Engineer: The target is a polyhydroxyalkanoic acid system family protein from Gammaproteobacteria, possibly just one domain of it, and the binder is a nanobody.

Target: MPSIDIRHAHKKPLKEAKEKVTDVAKEIAKKFDLTYGWEGNVLHFERSGVNGKIALAKNEVHVTAELGFLLSMLKPAVESEIRKRLDQHFGTA

Starting nanobody: QVQLQESGGGLVQAGGSLRLSCAVSGITVSDRSMYWYRQAPGKQRELVAIIFIAGFLFYADSAKGRFTISRDNTKNTVYLQMDNLKPEDTAVYYCNARKGRTQYWGQGTQVTVSS

The two are predicted to dock like this:
């Protein structure tokens, strides 16, 4: 079963980092038809066949996602877009 | 009541073309991602193409350059244009839509490509 596991460093204040993670989530959600919401410092995102989260820590953004069997071919596209948006908003680590 | 009805399948010689249609009722095709899958005998169902809400397209490697997914919002219909068909494209083709956690499938349309 494919999974996505991305760690991206950041040095932004937590409030600013949370705003940037929200922007990343909006962009990903629009592209892949996802819904999302915050619970504490963890943003959850989902659709039928995709379940994931973005955990925000002081100096790191940690994205994990599981794709169901019927959507497994999307893994490279979803992973690539997540990395692209994280680089865009937090800079290249 | 959501219904998806595929049509346009049939027998075609290798190198030929077919255009599949998926007529949709009960949901709006422009409000969600729409999918084409296929399943050959004895094989797992596999994703062929996606058209996302924003209009981005995704194709499986086996379909790239030969198949085109599109939609007509006024007819609430999704299409799969299949060109340069090969015997390995022989399968039942399904369209699929999702609303929340619920998936909707059509009955499928048979595509048979003779060598």
């Amino acid at each position: 079963m494919p999974s996505i596991d991305i760690r991206h460093a950041h040095k932004k204040p937590l409030k600013e980092a949370k705003e940037k993670v929200t922007d990343v989530a909006k962009e990903i959600a629009k592209k892949f038809d996802l819904t999302y919401g915050w619970e504490g410092n963890v943003l959850h995102f989902e659709r039928s066949g995709v379940n994931g989260k973005i955990a925000l820590a002081k100096n790191e953004v940690h994205v994990t996602a599981e794709l169901g069997f019927l959507l497994s071919m999307l893994k490279p596209a979803v992973e690539s877009e997540i990395r692209k948006r994280l680089d865009q908003h937090f800079g290249t680590a | 009541q959501v219904q998806l009805q595929e049509s346009g399948g049939g027998l075609v010689q290798a190198g030929g073309s077919l255009r599949l249609s998926c007529a949709v009722s009960g949901i709006t095709v422009s409000d969600r991602s729409m999918y084409w899958y296929r399943q050959a005998p004895g094989k797992q169902r596999e994703l062929v193409a996606i058209i996302f809400i924003a209009g981005f397209l995704f194709y499986a490697d086996s379909a790239k350059g030969r198949f085109t997914i599109s939609r007509d919002n006024t007819k609430n219909t999704v299409y799969l244009q299949m060109d340069n068909l090969k015997p390995e494209d022989t399968a039942v083709y399904y369209c699929n839509a999702r609303k929340g956690r619920t998936q909707y499938w059509g009955q499928g349309t048979q595509v048979t490509v003779s060598s």

Where is the site?

Analyst: It spans helical residues Lys30 to Phe32, Met73, Leu74 and Ala77, strand residues Thr35, Glu46 and Arg47, and loop residues Asp33, Leu34, Ser48 and Phe69 to Leu71. Numbering is sequential along each chain, with no antibody scheme. All structures, and all verdicts on whether binding rises, falls or holds, are computed rather than measured.

Engineer: The first trial changes the nanobody's tyrosine 35 to serine in CDR1 and phenylalanine 56 to tyrosine in CDR2. What happens?

Analyst: It is a poorer predicted binder, so the starting design remains the reference. Neither has a reliable placement on the target, so contacts cannot explain the difference.

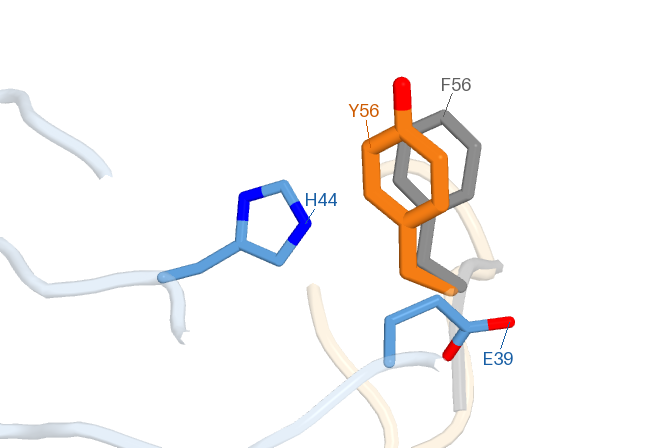
Phenylalanine 56 to tyrosine near target Glu39 and His44, with the old binder overlaid on the new pose, the old side chain gray, the new orange and target residues blue. The close-ups each come from a single predicted structure, whose polar contacts are dashed; some don't hold up in repeat predictions, and the text doesn't count them.

Engineer: What about arginine 101 to phenylalanine, in CDR3?

Analyst: The modelled interface improves, making this the reference. The nanobody now has a credible pose, but Phe101 holds no steady contact, so the reason is unclear. Shedding a positive charge may help at a site containing lysines and arginine.

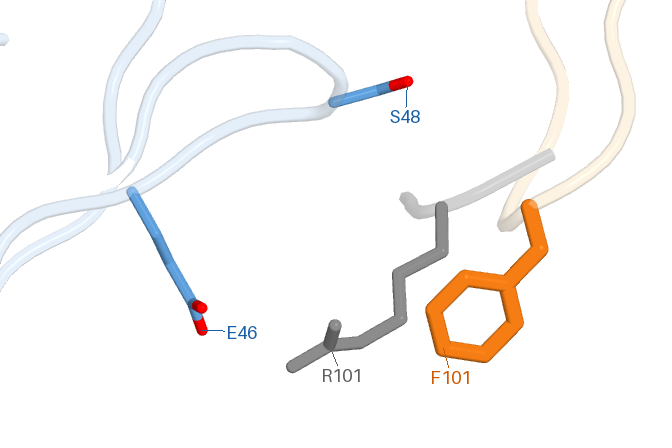
Arginine 101 to phenylalanine, with target Glu46 and Ser48.

Engineer: And alanine 54 to serine in CDR2, with glycine 100 to tyrosine in CDR3?

Analyst: The modelled interface deteriorates, and both are dropped. Ala54 grazes target Lys30 and Asp33, and Gly100 brushes Ser48. The variant cannot be placed with confidence, and neither mutation can be singled out.

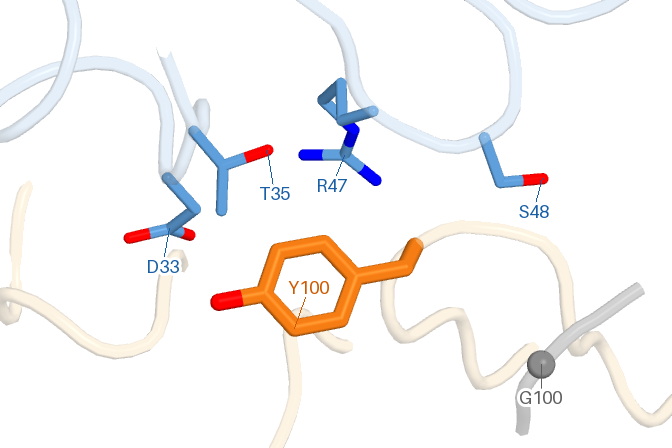
Glycine 100 to tyrosine, overlaid on the earlier pose, with target Asp33, Thr35, Arg47 and Ser48.

Engineer: How does arginine 98 to threonine fare with glycine 100 to asparagine, both in CDR3?

Analyst: This is a better predicted binder and becomes the reference. Arg98 lies against target Leu71 but also near the like charge of Arg47. Neutral Thr98 rests on Ser48, while Asn100 makes no lasting contact. Relief of repulsion is a plausible reason, though the mutations come together.

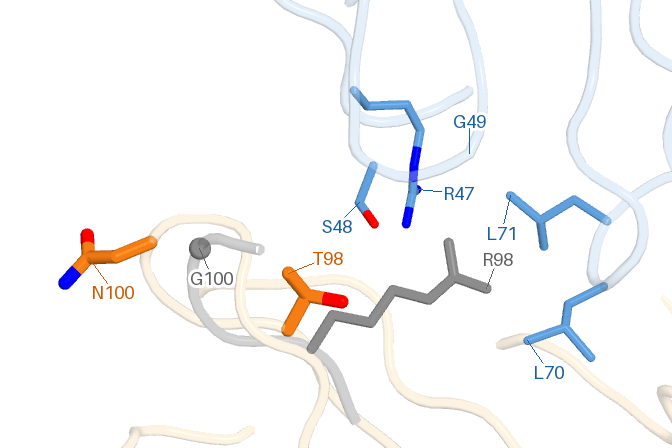
Arginine 98 to threonine and glycine 100 to asparagine, with target Arg47, Ser48, Leu70 and Leu71.

Engineer: What of lysine 99 to arginine and asparagine 100 to tyrosine, in the same loop?

Analyst: The modelled interface improves, and both carry forward. Position 99 has no steady partner before or after. Unlike Asn100, Tyr100 lies against target Asp33, Leu34 and Thr35, and its backbone hydrogen-bonds to that of Ser48. Binder Phe101 gains contact with target Arg47, and Gln103 bonds to Ser48.

In exchange, binder Ser33 and Tyr37 lose hydrogen bonds to target Arg47 and Leu70 respectively, and Thr98 leaves Ser48. Tyr100 appeared earlier in a poorer variant, so its surroundings probably matter.

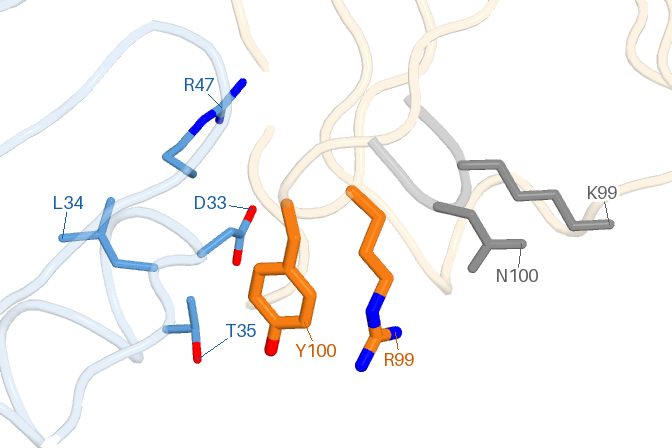
Lysine 99 to arginine and asparagine 100 to tyrosine, with the old binder overlaid on the new pose beside target Asp33, Leu34, Thr35 and Arg47.

Engineer: Suppose CDR2 takes phenylalanine 56 to tyrosine and leucine 57 to isoleucine?

Analyst: That gives a better predicted binder and a new reference. Either ring at 56 sits against target Lys31 and Phe32, and neither residue at 57 keeps a contact, so the contacts leave the gain unexplained.

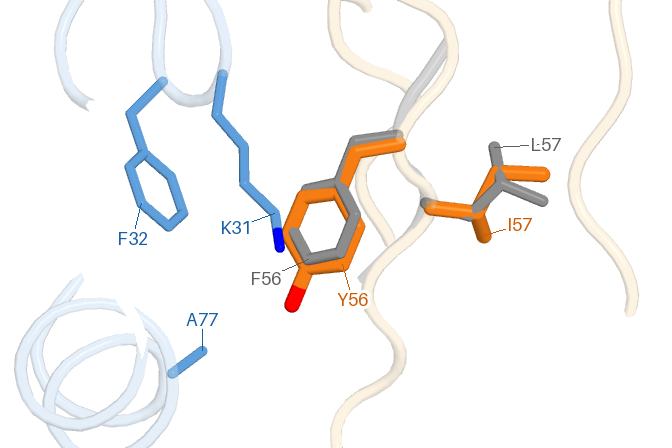
Phenylalanine 56 to tyrosine and leucine 57 to isoleucine, with target Lys31, Phe32 and Ala77.

Engineer: And phenylalanine 52 to asparagine with phenylalanine 58 to valine, also in CDR2?

Analyst: The modelled interface deteriorates sharply, so the reference stands. Phe52 covers target Phe32 and Leu74, and Phe58 covers Met73, Leu74 and Ala77. The variant has no dependable pose, perhaps because removing both rings leaves too much of this hydrophobic patch exposed.

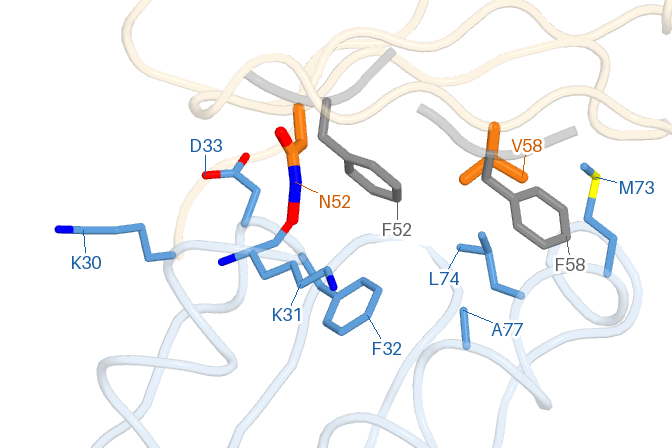
Phenylalanine 52 to asparagine and phenylalanine 58 to valine, with target Phe32, Met73, Leu74 and Ala77.

Engineer: What follows from isoleucine 53 to glutamine in CDR2 and phenylalanine 101 to proline in CDR3?

Analyst: A far poorer predicted binder, which is set aside. Ile53 rests on target Asp33, and Gln53 makes a backbone hydrogen bond there instead. Pro101 loses the phenylalanine's packing against Glu46, Arg47 and Ser48, and Tyr100 leaves Asp33 and Leu34. Binder Ser33 and Phe52 gain contacts, but a disturbed CDR3 may outweigh them.

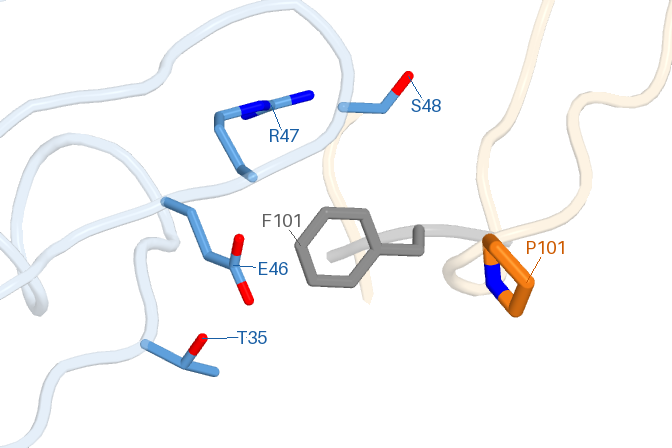
Phenylalanine 101 to proline, with target Thr35, Glu46, Arg47 and Ser48.

Engineer: What does threonine 98 to lysine do alone?

Analyst: The modelled interface deteriorates badly, and threonine stays. Thr98 lightly touches target Arg47, whereas the lysine variant has no trustworthy pose. As with Arg98, a long, positive side chain seems ill suited beside that arginine.

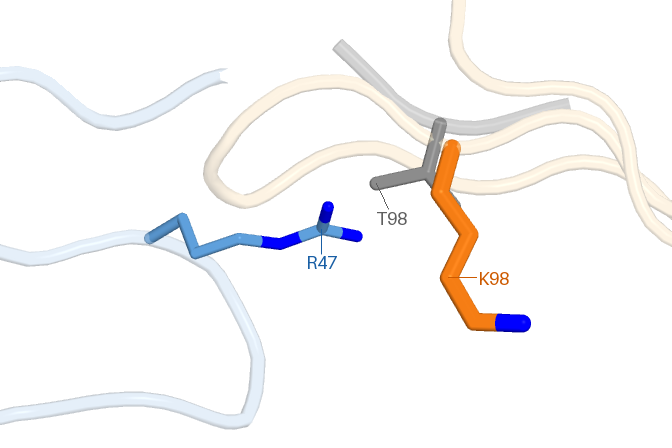
Threonine 98 to lysine, with target Arg47.

Engineer: And alanine 54 to serine by itself?

Analyst: The modelled interface is essentially unchanged, and the reference keeps alanine. Ala54 skims target Lys30, while Ser54 nestles against Lys31 and hydrogen-bonds to its backbone. An added bond need not pay, possibly because it replaces one to water.

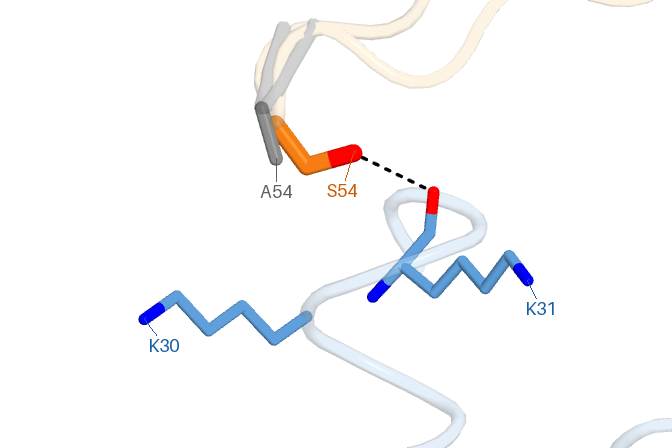
Alanine 54 to serine, with target Lys30 and Lys31.

Engineer: How about isoleucine 53 to histidine with phenylalanine 58 to methionine?

Analyst: It is a much poorer predicted binder, and neither is kept. His53 only grazes target Asp33, where isoleucine packs. Met58 retains Leu74 and Ala77 but loses Met73, which the nanobody's framework Leu47 picks up. Either mutation could be responsible.

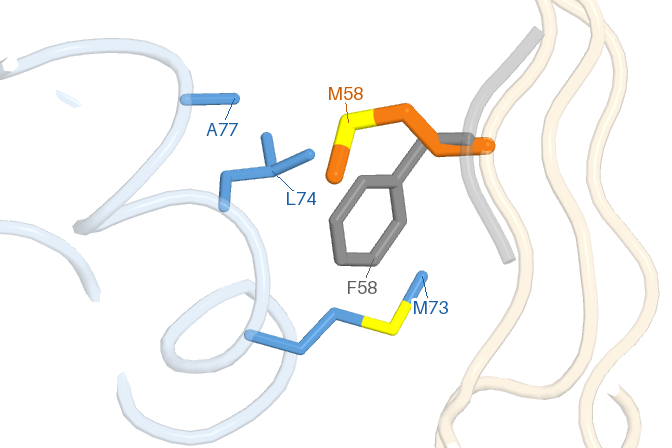
Phenylalanine 58 to methionine, with target Met73, Leu74 and Ala77.

Engineer: And isoleucine 53 to arginine with phenylalanine 58 to proline?

Analyst: The modelled interface improves, and this becomes the reference. Arg53 turns simple packing on target Asp33 into a salt bridge. Pro58 keeps only Leu74, while binder Leu47 meets Met73 and Ala54 settles against Lys30. The charge pairing is an attractive explanation, though not isolated. Evidently 58 need not be aromatic in this setting.

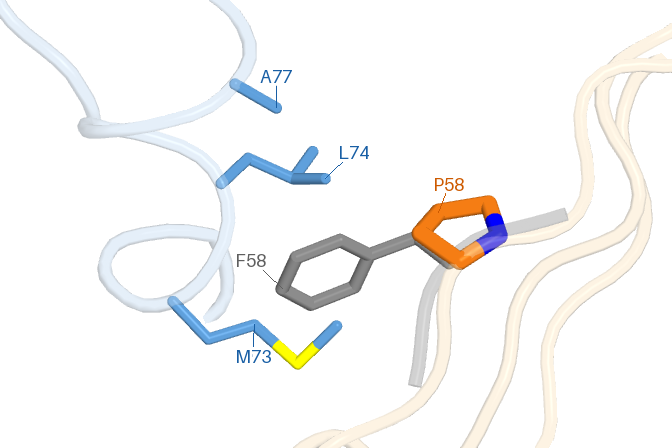
Phenylalanine 58 to proline, with target Met73, Leu74 and Ala77.

Engineer: What about tyrosine 100 to asparagine alone?

Analyst: Predicted binding is far poorer, so tyrosine stays. Asn100 loses the packing on target Asp33, Leu34 and Thr35 and the backbone bond to Ser48. Framework Arg45 also leaves target Leu70, and new contacts from binder Ser33 and Tyr35 do not compensate. The ring probably helps seat the loop so its backbone can bond.

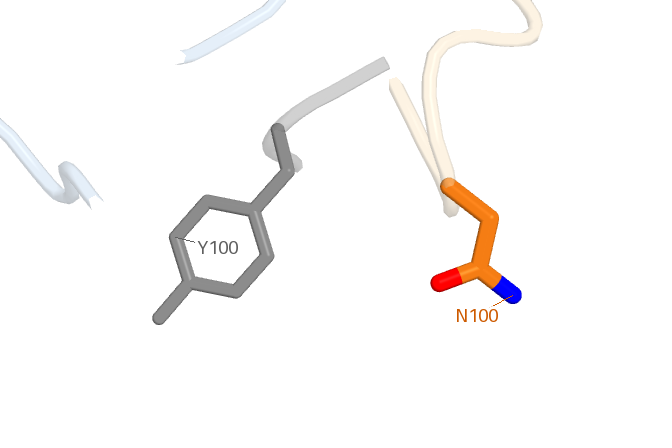
Tyrosine 100 to asparagine, with the old binder overlaid on the new pose and no target residue close enough to draw.

Engineer: And tyrosine 59 to alanine in CDR2, with tyrosine 100 to lysine?

Analyst: The modelled interface deteriorates greatly, and the reference holds. Ala59 loses a glancing contact with target Met73, and Lys100 keeps none of the tyrosine's contacts. Binder Phe101 leaves Glu46, though Phe52 and Arg53 gain contacts with Asp33. Given the asparagine result, losing Tyr100 could be enough.

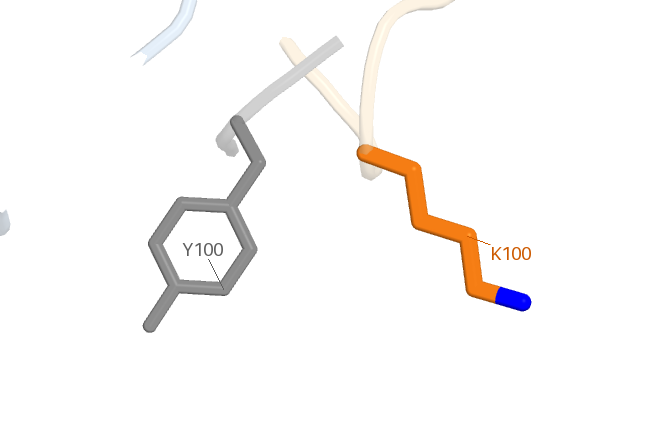
Tyrosine 100 to lysine, with the old binder overlaid on the new pose and no target residue within drawing range.

Engineer: What happens with arginine 99 to valine?

Analyst: The result is a far poorer predicted binder, and arginine stays. In the current reference, Arg99 forms a salt bridge with target Asp33, while short, uncharged Val99 finds no steady partner. Contacts with target Lys30 and Leu70 also go, and others rearrange around Asp33, suggesting that the bridge steadies the wider interface.

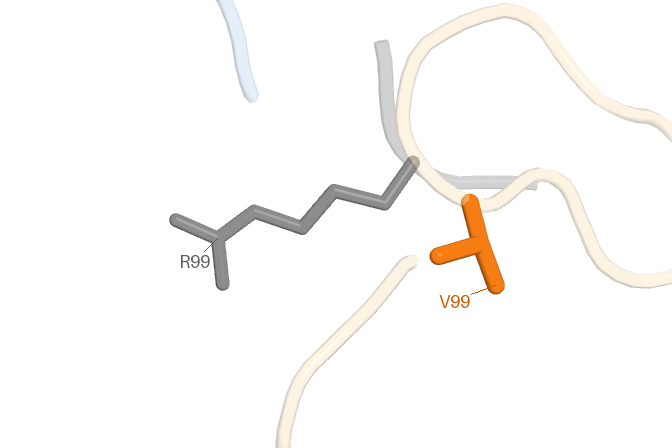
Arginine 99 to valine, with the old binder overlaid on the new pose and no target residue near enough to show.

Engineer: And isoleucine 50 to methionine with tyrosine 56 to glutamate, in CDR2?

Analyst: The modelled interface deteriorates steeply, and both are discarded. Ile50 sits on target Leu74, and Tyr56 on Lys31 and Phe32, but the variant has no reliable placement. Glutamate might seem to suit the lysines, yet it is a poor substitute for a ring against Phe32. Methionine may share the blame.

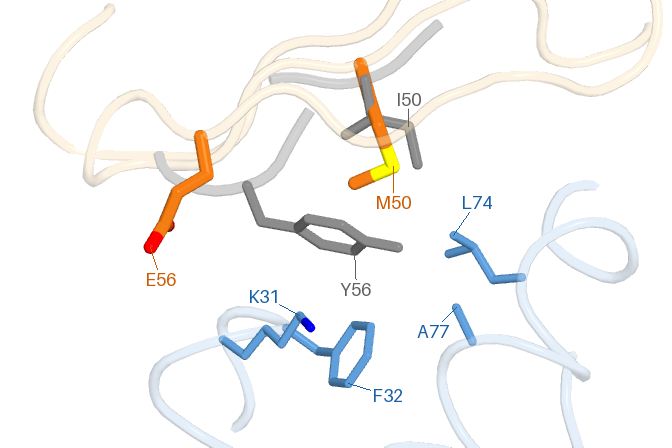
Isoleucine 50 to methionine and tyrosine 56 to glutamate, overlaid on the earlier pose, with target Lys31, Phe32, Leu74 and Ala77.

Engineer: Which design is best overall?

Analyst: The one that introduces Arg53 and Pro58, while carrying Tyr56, Ile57, Thr98, Arg99, Tyr100 and Phe101. It is a far better predicted binder than the start, with a confidently modelled interface.

Its sequence: QVQLQESGGGLVQAGGSLRLSCAVSGITVSDRSMYWYRQAPGKQRELVAIIFRAGYIPYADSAKGRFTISRDNTKNTVYLQMDNLKPEDTAVYYCNATRYFTQYWGQGTQVTVSS

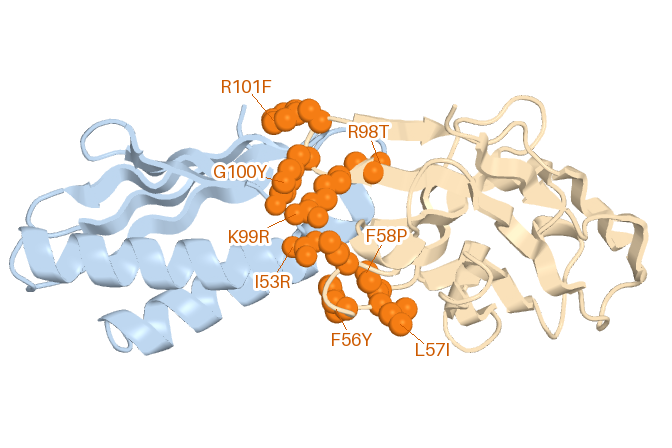
The final complex, with the target pale blue, the binder pale orange and side chains that differ from the start as orange spheres.

Engineer: So what does this target want from a binder?

Analyst: The predictions favor positive charge directed at target Asp33, from binder Arg99 and probably Arg53. They favor rings in CDR3, with Tyr100 across target Asp33 to Thr35 and backbone-bonded to Ser48, and Phe101 against Glu46 to Ser48. Position 98, beside target Arg47, does best with small, neutral threonine.

They also favor nonpolar cover for target Phe32 and Leu74, from binder Ile50, Phe52, Tyr56 and Pro58, although those residues are never changed singly. The framework extends that cover over target Phe69, Leu70 and Met73, and position 54 accepts alanine or serine.

The predictions argue against positive charge at 98, valine at 99 and losing the ring at 100. With less certainty, because the mutations are paired, they disfavor asparagine at 52, glutamate at 56 and proline at 101.